# A nanobody against a bacterial prolyl isomerase: reading the interface swap by swap

## The two chains and the site

Target, a bacterial peptidyl-prolyl cis-trans isomerase: MKPFYKLSLVALAVVGLSACNQEQAAKPVEAKLELTTEAQKEAYSVGGSIGKYISGHIKEQEELGMPIDRKLIVKGFEHGLNDEMKLTEEEMQTVLQALDQKLNEKRQAKAQELAAKTVEESQKYLEENKAKEGVTVTESGLQYEVLVAGEGDKPNAEDTVEVHYRGTLIDGTEFDSSYSRNQTAKFPLTRVIPGWTEGVQLMSPGAKYKFTIPSELAYGETGSGSIPPNSTLVFEVELISVAKPEVPAEQ

Starting binder, a nanobody: QVQLVESGGGLVQAGGSLRLSCAASGSIISGYVTGWYRQAPGKQRELVAAIKSDIVIDYADSVKGRFTISRDNAKNTVYLQMNSLKPGDTAVYYCNLRMYRGPEKFDYWGQGTQVTVSS

Both chains are numbered sequentially as shown, so the nanobody numbers do not follow an antibody scheme. Everything said here about binding comes from computed structures and computed outcomes, not from measurements. Enzymes of this family speed the interconversion of the two forms of the peptide bond that precedes proline.

In the starting model, the binder's CDR3 did most of the work. Its Pro103 sat against the target's Tyr165, Phe187, Val192 and Trp196, and its backbone paired with that of the target's Ile193. On either side, the binder's Tyr100 lay on the target's Ile193, Tyr219 and Ser224, Gly102 made backbone hydrogen bonds to Asp176 and Tyr219, and Lys105 paired backbone to backbone with Arg191. CDR1 and CDR2 covered the target's loop from Glu221 to Gly225, while Ile55 of CDR2 reached a helix at Ala111 and Gln112.

## Gly102, Pro103 and the loops beside them

The first candidate carried tyrosine in place of Ser53 in CDR2 and glycine in place of Pro103 in CDR3. The pair was predicted to be severely damaging, and the incumbent, still the starting design, stood. Ser53 had only grazed the target's Glu221, Thr222 and Pro229, whereas Pro103 had filled the aromatic cluster. No trustworthy placement came back for the variant. Glycine has no side chain to offer that cluster, which probably contributed.

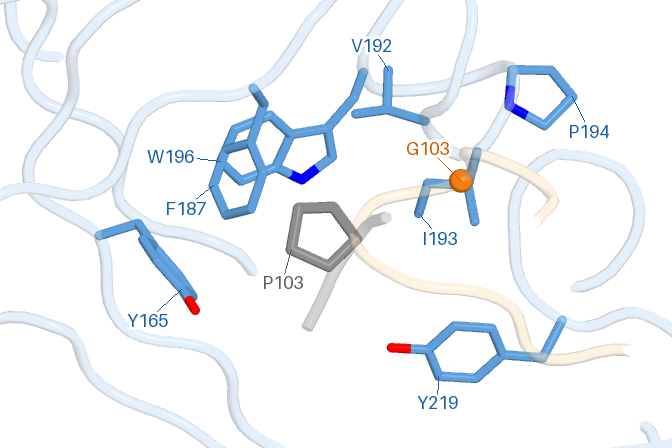
Glycine in place of Pro103, laid onto the earlier design's pose, near the target's Tyr165, Phe187, Val192 and Trp196; the old side chain is gray, the new one orange and the target's residues blue. In every panel, a dashed line is a polar contact in that particular model; the text counts only contacts that most of the models share.

The next candidate paired asparagine in place of Ser53 with phenylalanine in place of Gly102. It was predicted to be damaging. Phe102 touched many target residues, among them Tyr165, Phe175, Trp196 and Phe235, and kept a backbone hydrogen bond to Tyr219. The binder moved, however, and CDR1 lost its contacts with the target's Thr222 and Gly225, while Asn53 held nothing lastingly. A large ring where there had been no side chain may have forced that move.

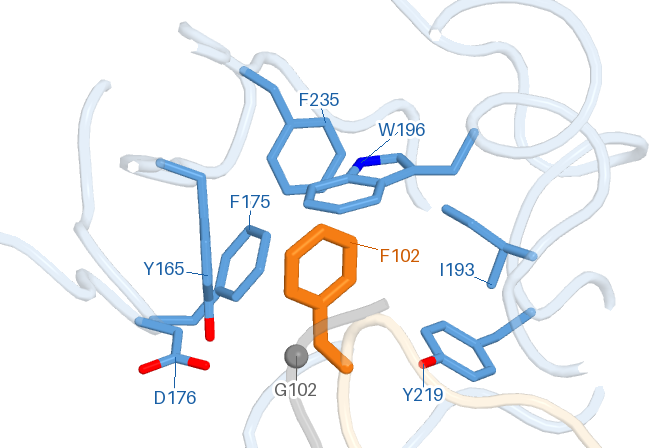
Phenylalanine in place of Gly102, with the target's Tyr165, Phe175, Trp196, Tyr219 and Phe235.

Phenylalanine in place of Gly102 came back in another candidate, this time with threonine in place of Gly31 in CDR1. This pair was predicted to be severely damaging. Gly31 had paired through its backbone with the target's Gly225, and Gly102 had bonded to Asp176 and Tyr219. Neither arrangement could be modelled with any certainty afterwards. The bulk of Phe102 is again a plausible contributor, though the share owed to Thr31 is unknown.

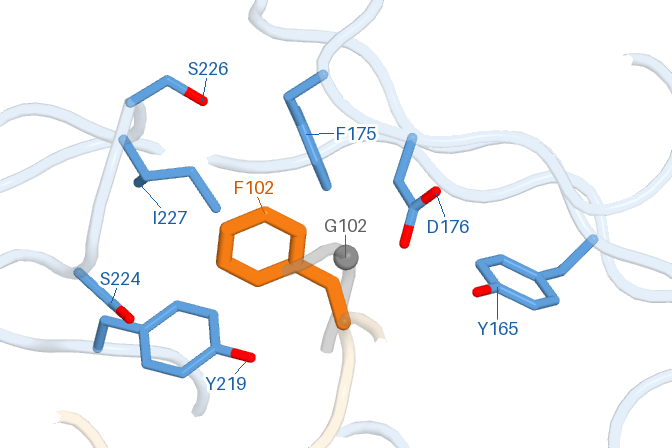
Phenylalanine in place of Gly102, with the target's Tyr165, Phe175, Asp176 and Tyr219.

## CDR1 and CDR2 over the 221–225 loop, CDR3 over the aromatic cluster

Here the swaps were phenylalanine in place of Val33 in CDR1 and lysine in place of Val56 in CDR2. Together they were predicted to be advantageous, and this candidate became the incumbent. Phe33 kept Val33's place on the target's Thr222, and Lys56 stayed at the fringe of Glu221. Nearby, the binder's Lys52 gained a backbone hydrogen bond to Thr222, and Ile55 reached Gln108. A positive charge near the acidic Glu221 is a likely benefit, but the two swaps were not separated.

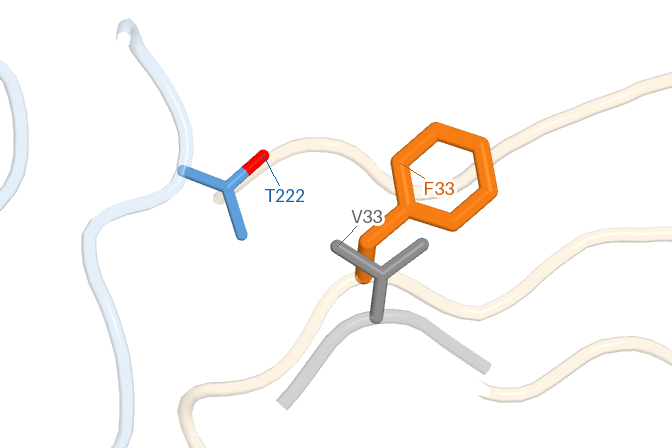
Phenylalanine in place of Val33, with the target's Thr222.

On that new background, isoleucine replaced Pro103 and asparagine replaced Glu104, both in CDR3. The result was predicted to be severely damaging, so neither swap was kept. Pro103 had rested in the aromatic cluster, and Glu104 had leaned on the target's Phe187; the variant gave no dependable model of either. Isoleucine is itself greasy, so lost hydrophobicity at position 103 does not explain the result.

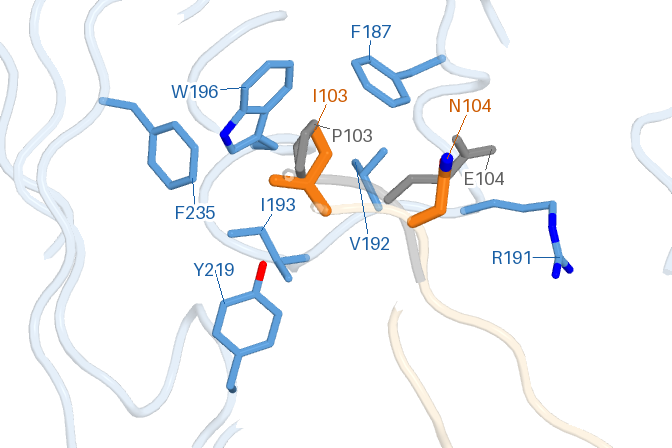
Isoleucine in place of Pro103 and asparagine in place of Glu104, with the target's Phe187, Arg191, Ile193 and Trp196.

Another candidate had leucine in place of Ser53 and serine in place of Tyr100. It, too, was predicted to be severely damaging. In the incumbent, Tyr100 lay across the target's Ile193, Tyr219 and Ser224 and also made a backbone hydrogen bond to Ser224, while Ser53 touched little. The variant's placement was too uncertain to read. Serine lacks the broad aromatic ring that had covered this patch, a probable part of the loss.

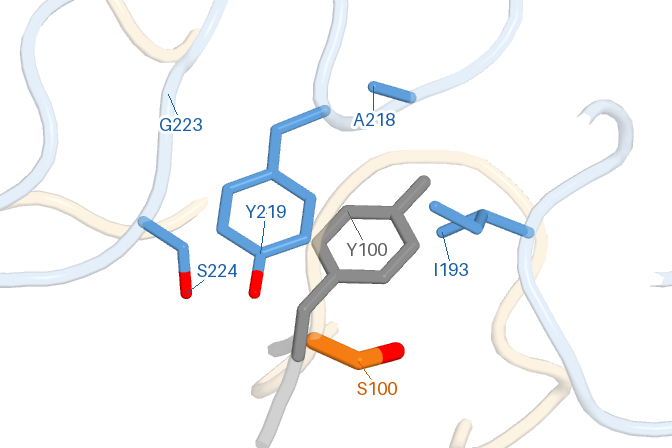
Serine in place of Tyr100, laid onto the earlier design's pose, near the target's Ile193, Tyr219 and Ser224.

Phenylalanine in place of Tyr32 in CDR1 was then combined with glutamate in place of Ser53. The combination was predicted to be damaging. Tyr32 had rested on the target's Ser224 and Gly225, but Phe32 kept no lasting hold on the target, and neither did Glu53. The binder shifted, giving up Gly31's pairing with Gly225 and Lys52's bond to Thr222. Placing a negative charge beside the target's Glu221 probably did not help.

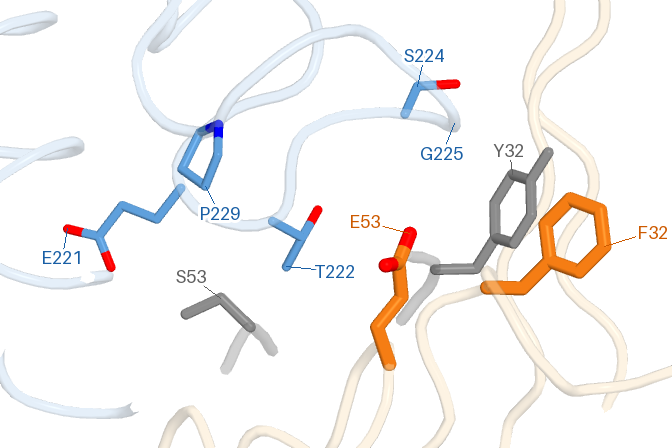
Phenylalanine in place of Tyr32 and glutamate in place of Ser53, with the target's Glu221, Thr222, Ser224 and Gly225.

## Along CDR3, from Tyr100 to Lys105

A candidate with phenylalanine in place of Tyr100 and threonine in place of Lys105 was predicted to be damaging. The contacts do not show why. Phe100 kept every contact listed for Tyr100, and Thr105 kept the backbone pairing with the target's Arg191, added a side-chain hydrogen bond to that residue's backbone, and touched Val192 and Ile193. The one recorded loss was Gly102's bond to Asp176.

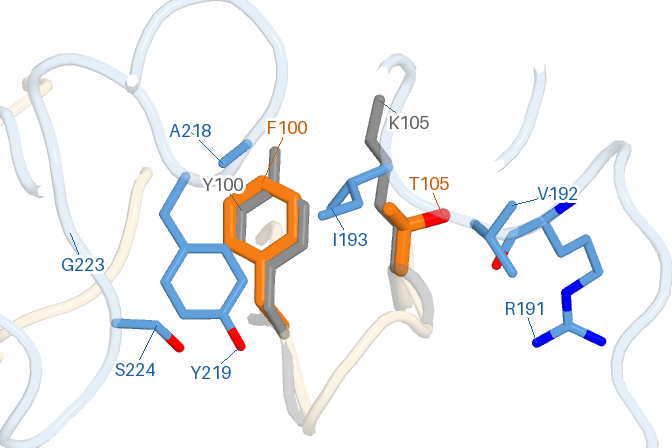
Phenylalanine in place of Tyr100 and threonine in place of Lys105, with the target's Arg191, Ile193, Tyr219 and Ser224.

Tryptophan in place of Phe33 was tried alongside methionine in place of Pro103. This was predicted to be severely damaging. Phe33 had covered the target's Thr222, and Pro103 the cluster of Tyr165, Phe187, Val192 and Trp196, but the model could no longer settle on a position for the binder. Methionine is hydrophobic, as isoleucine is, so greasiness alone does not seem to replace proline here.

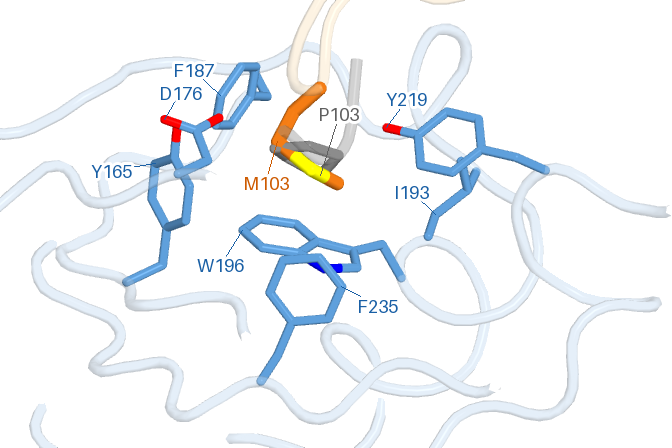
Methionine in place of Pro103, with the target's Tyr165, Phe187, Ile193 and Trp196.

Next came alanine in place of Ser53 with methionine in place of Gly102. The prediction was again severely damaging. Ser53 had made only marginal contact with the target's Glu221 and Pro229, while Gly102 had held Asp176 and Tyr219 through its backbone. No firm arrangement survived in the model. As with phenylalanine, a sizeable side chain at position 102 may not fit, although Ala53 was changed at the same time.

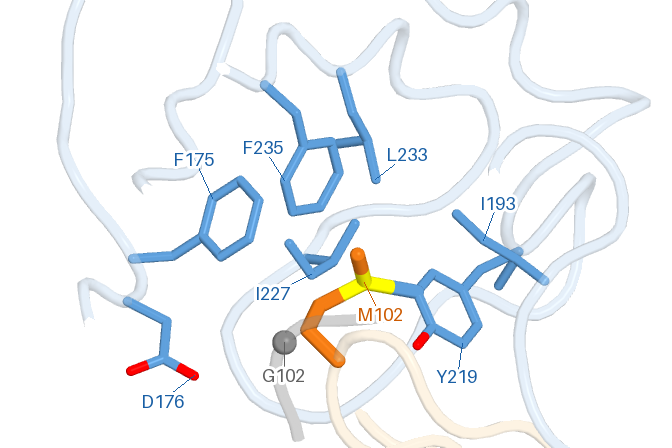
Methionine in place of Gly102, with the target's Phe175, Asp176, Ile193 and Tyr219.

Two neighbours in CDR3 changed together when tryptophan replaced Tyr100 and tyrosine replaced Arg101. The outcome was predicted to be damaging, though the contacts offer no explanation. Trp100 matched Tyr100 on the target's Ile193, Tyr219 and Ser224, and Tyr101 stayed as marginal beside Asp176 as Arg101 had been. Lys105 even gained a backbone hydrogen bond to Arg191.

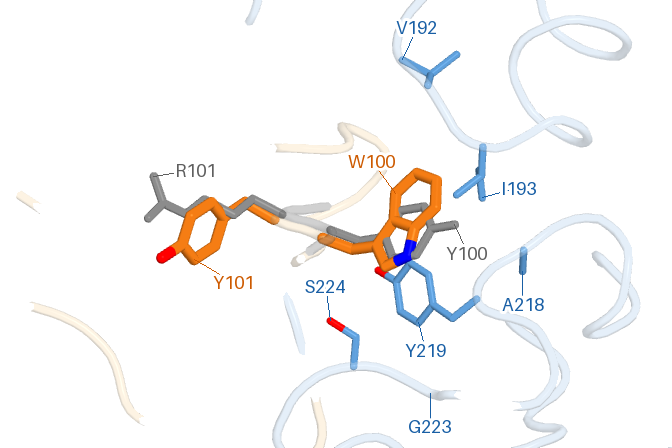
Tryptophan in place of Tyr100 and tyrosine in place of Arg101, with the target's Ile193, Tyr219 and Ser224.

## The charged edge around Glu221

Lysine in place of Tyr32 and glutamate in place of Asp54 in CDR2 were predicted to be advantageous as a pair, and the candidate became the incumbent. Its direct contacts were thin: Lys32 only brushed the target's Thr222, and Glu54 only Gln108. Gly31's pairing with Gly225 and Gly102's bond to Asp176 both disappeared. In return, the binder's Lys52 came to lie against Glu221, although Asp58 also ended up near that like-charged residue. Another positive charge on this acidic edge may help, but the contacts do not settle it.

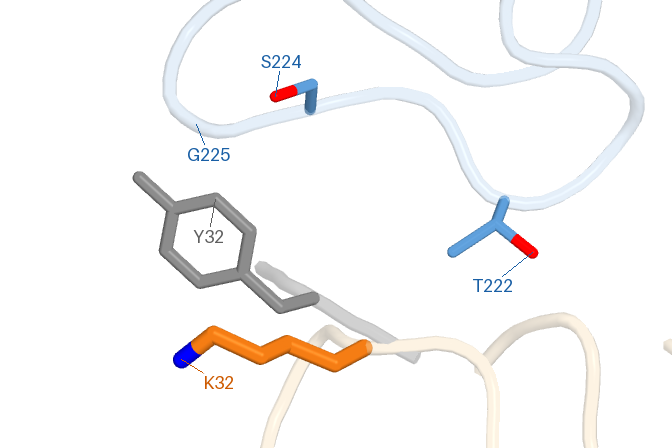
Lysine in place of Tyr32, with the target's Thr222, Ser224 and Gly225.

From this incumbent, glutamate replaced Asp58 in CDR2 and asparagine replaced Tyr100. The pair was predicted to be severely damaging. Asp58 had stood near the target's Glu221, and glutamate keeps the same negative charge. Tyr100 had covered Ile193, Tyr219 and Ser224. The variant had no credible placement; asparagine, small and without an aromatic ring, probably covers that patch poorly.

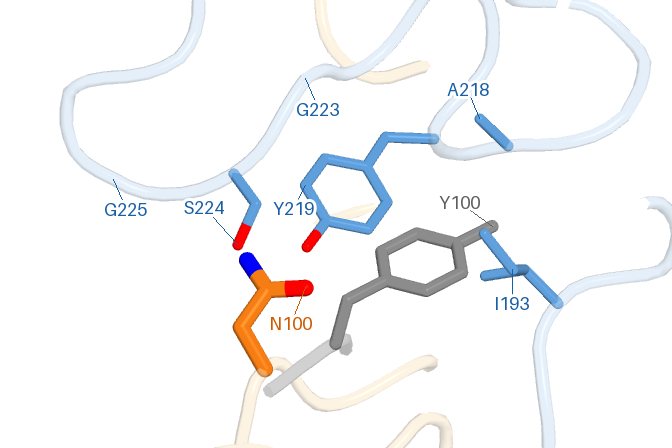
Asparagine in place of Tyr100, laid onto the earlier design's pose, near the target's Ile193, Tyr219 and Ser224.

Arginine in place of Lys52 was joined to glycine in place of Pro103, and the candidate was predicted to be severely damaging. Lys52 had formed a salt bridge with the target's Glu221 and a backbone hydrogen bond to Thr222; Pro103 had touched Tyr165, Phe187, Trp196 and Phe235. Neither set could be modelled reliably afterwards. Arginine preserves the positive charge, so the missing proline side chain is the likelier contributor.

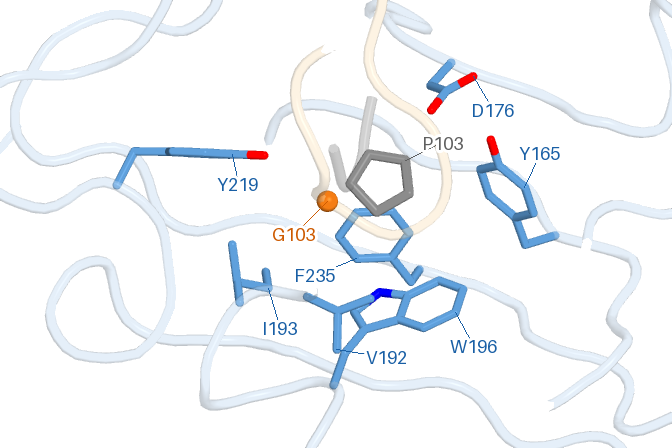
Glycine in place of Pro103, with the target's Tyr165, Ile193, Trp196 and Phe235.

Isoleucine in place of Phe33 and phenylalanine in place of Lys105 also made a pair predicted to be severely damaging. Locally, contact grew: Ile33 settled on the target's Thr222, and Phe105 kept its backbone pairing with Arg191 while covering Arg191 and Val192. Glu104 formed a salt bridge with Arg191. But Lys52 lost its salt bridge with Glu221, and losing that attraction of opposite charges may have outweighed the gains.

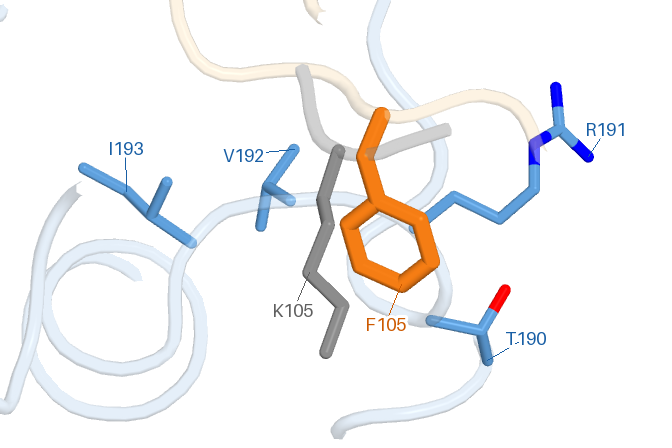
Phenylalanine in place of Lys105, with the target's Arg191, Val192 and Ile193.

The overall best was therefore the last incumbent, with Lys32, Phe33, Glu54 and Lys56. It was predicted to be strongly advantageous over the starting design, with moderate confidence in its modelled interface.

Final binder: QVQLVESGGGLVQAGGSLRLSCAASGSIISGKFTGWYRQAPGKQRELVAAIKSEIKIDYADSVKGRFTISRDNAKNTVYLQMNSLKPGDTAVYYCNLRMYRGPEKFDYWGQGTQVTVSS

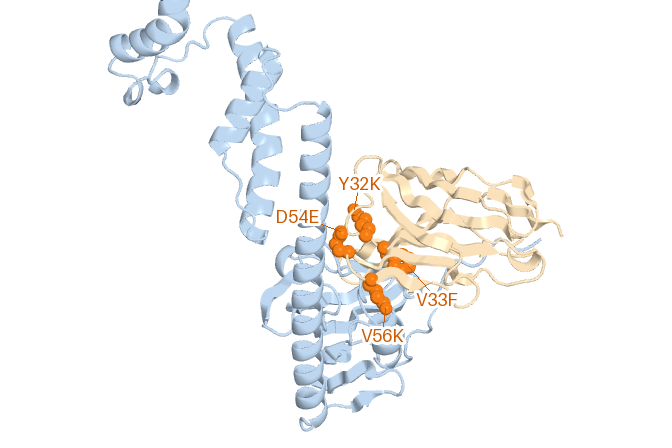
The whole final complex, with the target in pale blue, the binder in pale orange and the side chains that differ from the start as orange spheres.

## What this target wants from a binder

The predictions favor keeping proline at position 103, against the target's Tyr165, Phe187, Trp196 and Phe235. Glycine, isoleucine and methionine there all came with severe predicted losses, though never as lone swaps. Position 102 seems to want glycine: phenylalanine and methionine both appeared only in damaging candidates.

At position 100, the predictions favor tyrosine. Phenylalanine and tryptophan kept its contacts with the target's Ile193, Tyr219 and Ser224, yet their candidates still fell behind; those with serine or asparagine fell much further. Lys105 is best left alone, even though its backbone pairing with Arg191 survived both replacements.

Around the target's Glu221, the predictions favor positive charge, with lysine at 52 and 56 and perhaps at 32. Added negative charge looks unwise, and the binder's own Asp58 remains a possible weakness that no swap to a neutral or positive residue tested. Phenylalanine at 33 belongs to the best design, while tryptophan and isoleucine there appeared only in damaging pairs. Ser53 touches little, yet none of its five replacements came in a candidate that improved on the incumbent, so there is no predicted case for changing it.

Above all, new contacts did not guarantee a better prediction. A swap that adds local contact is worth little if it disturbs the proline, its glycine neighbour or the lysine facing Glu221. Because every candidate changed two residues, these preferences are best tested next as single swaps.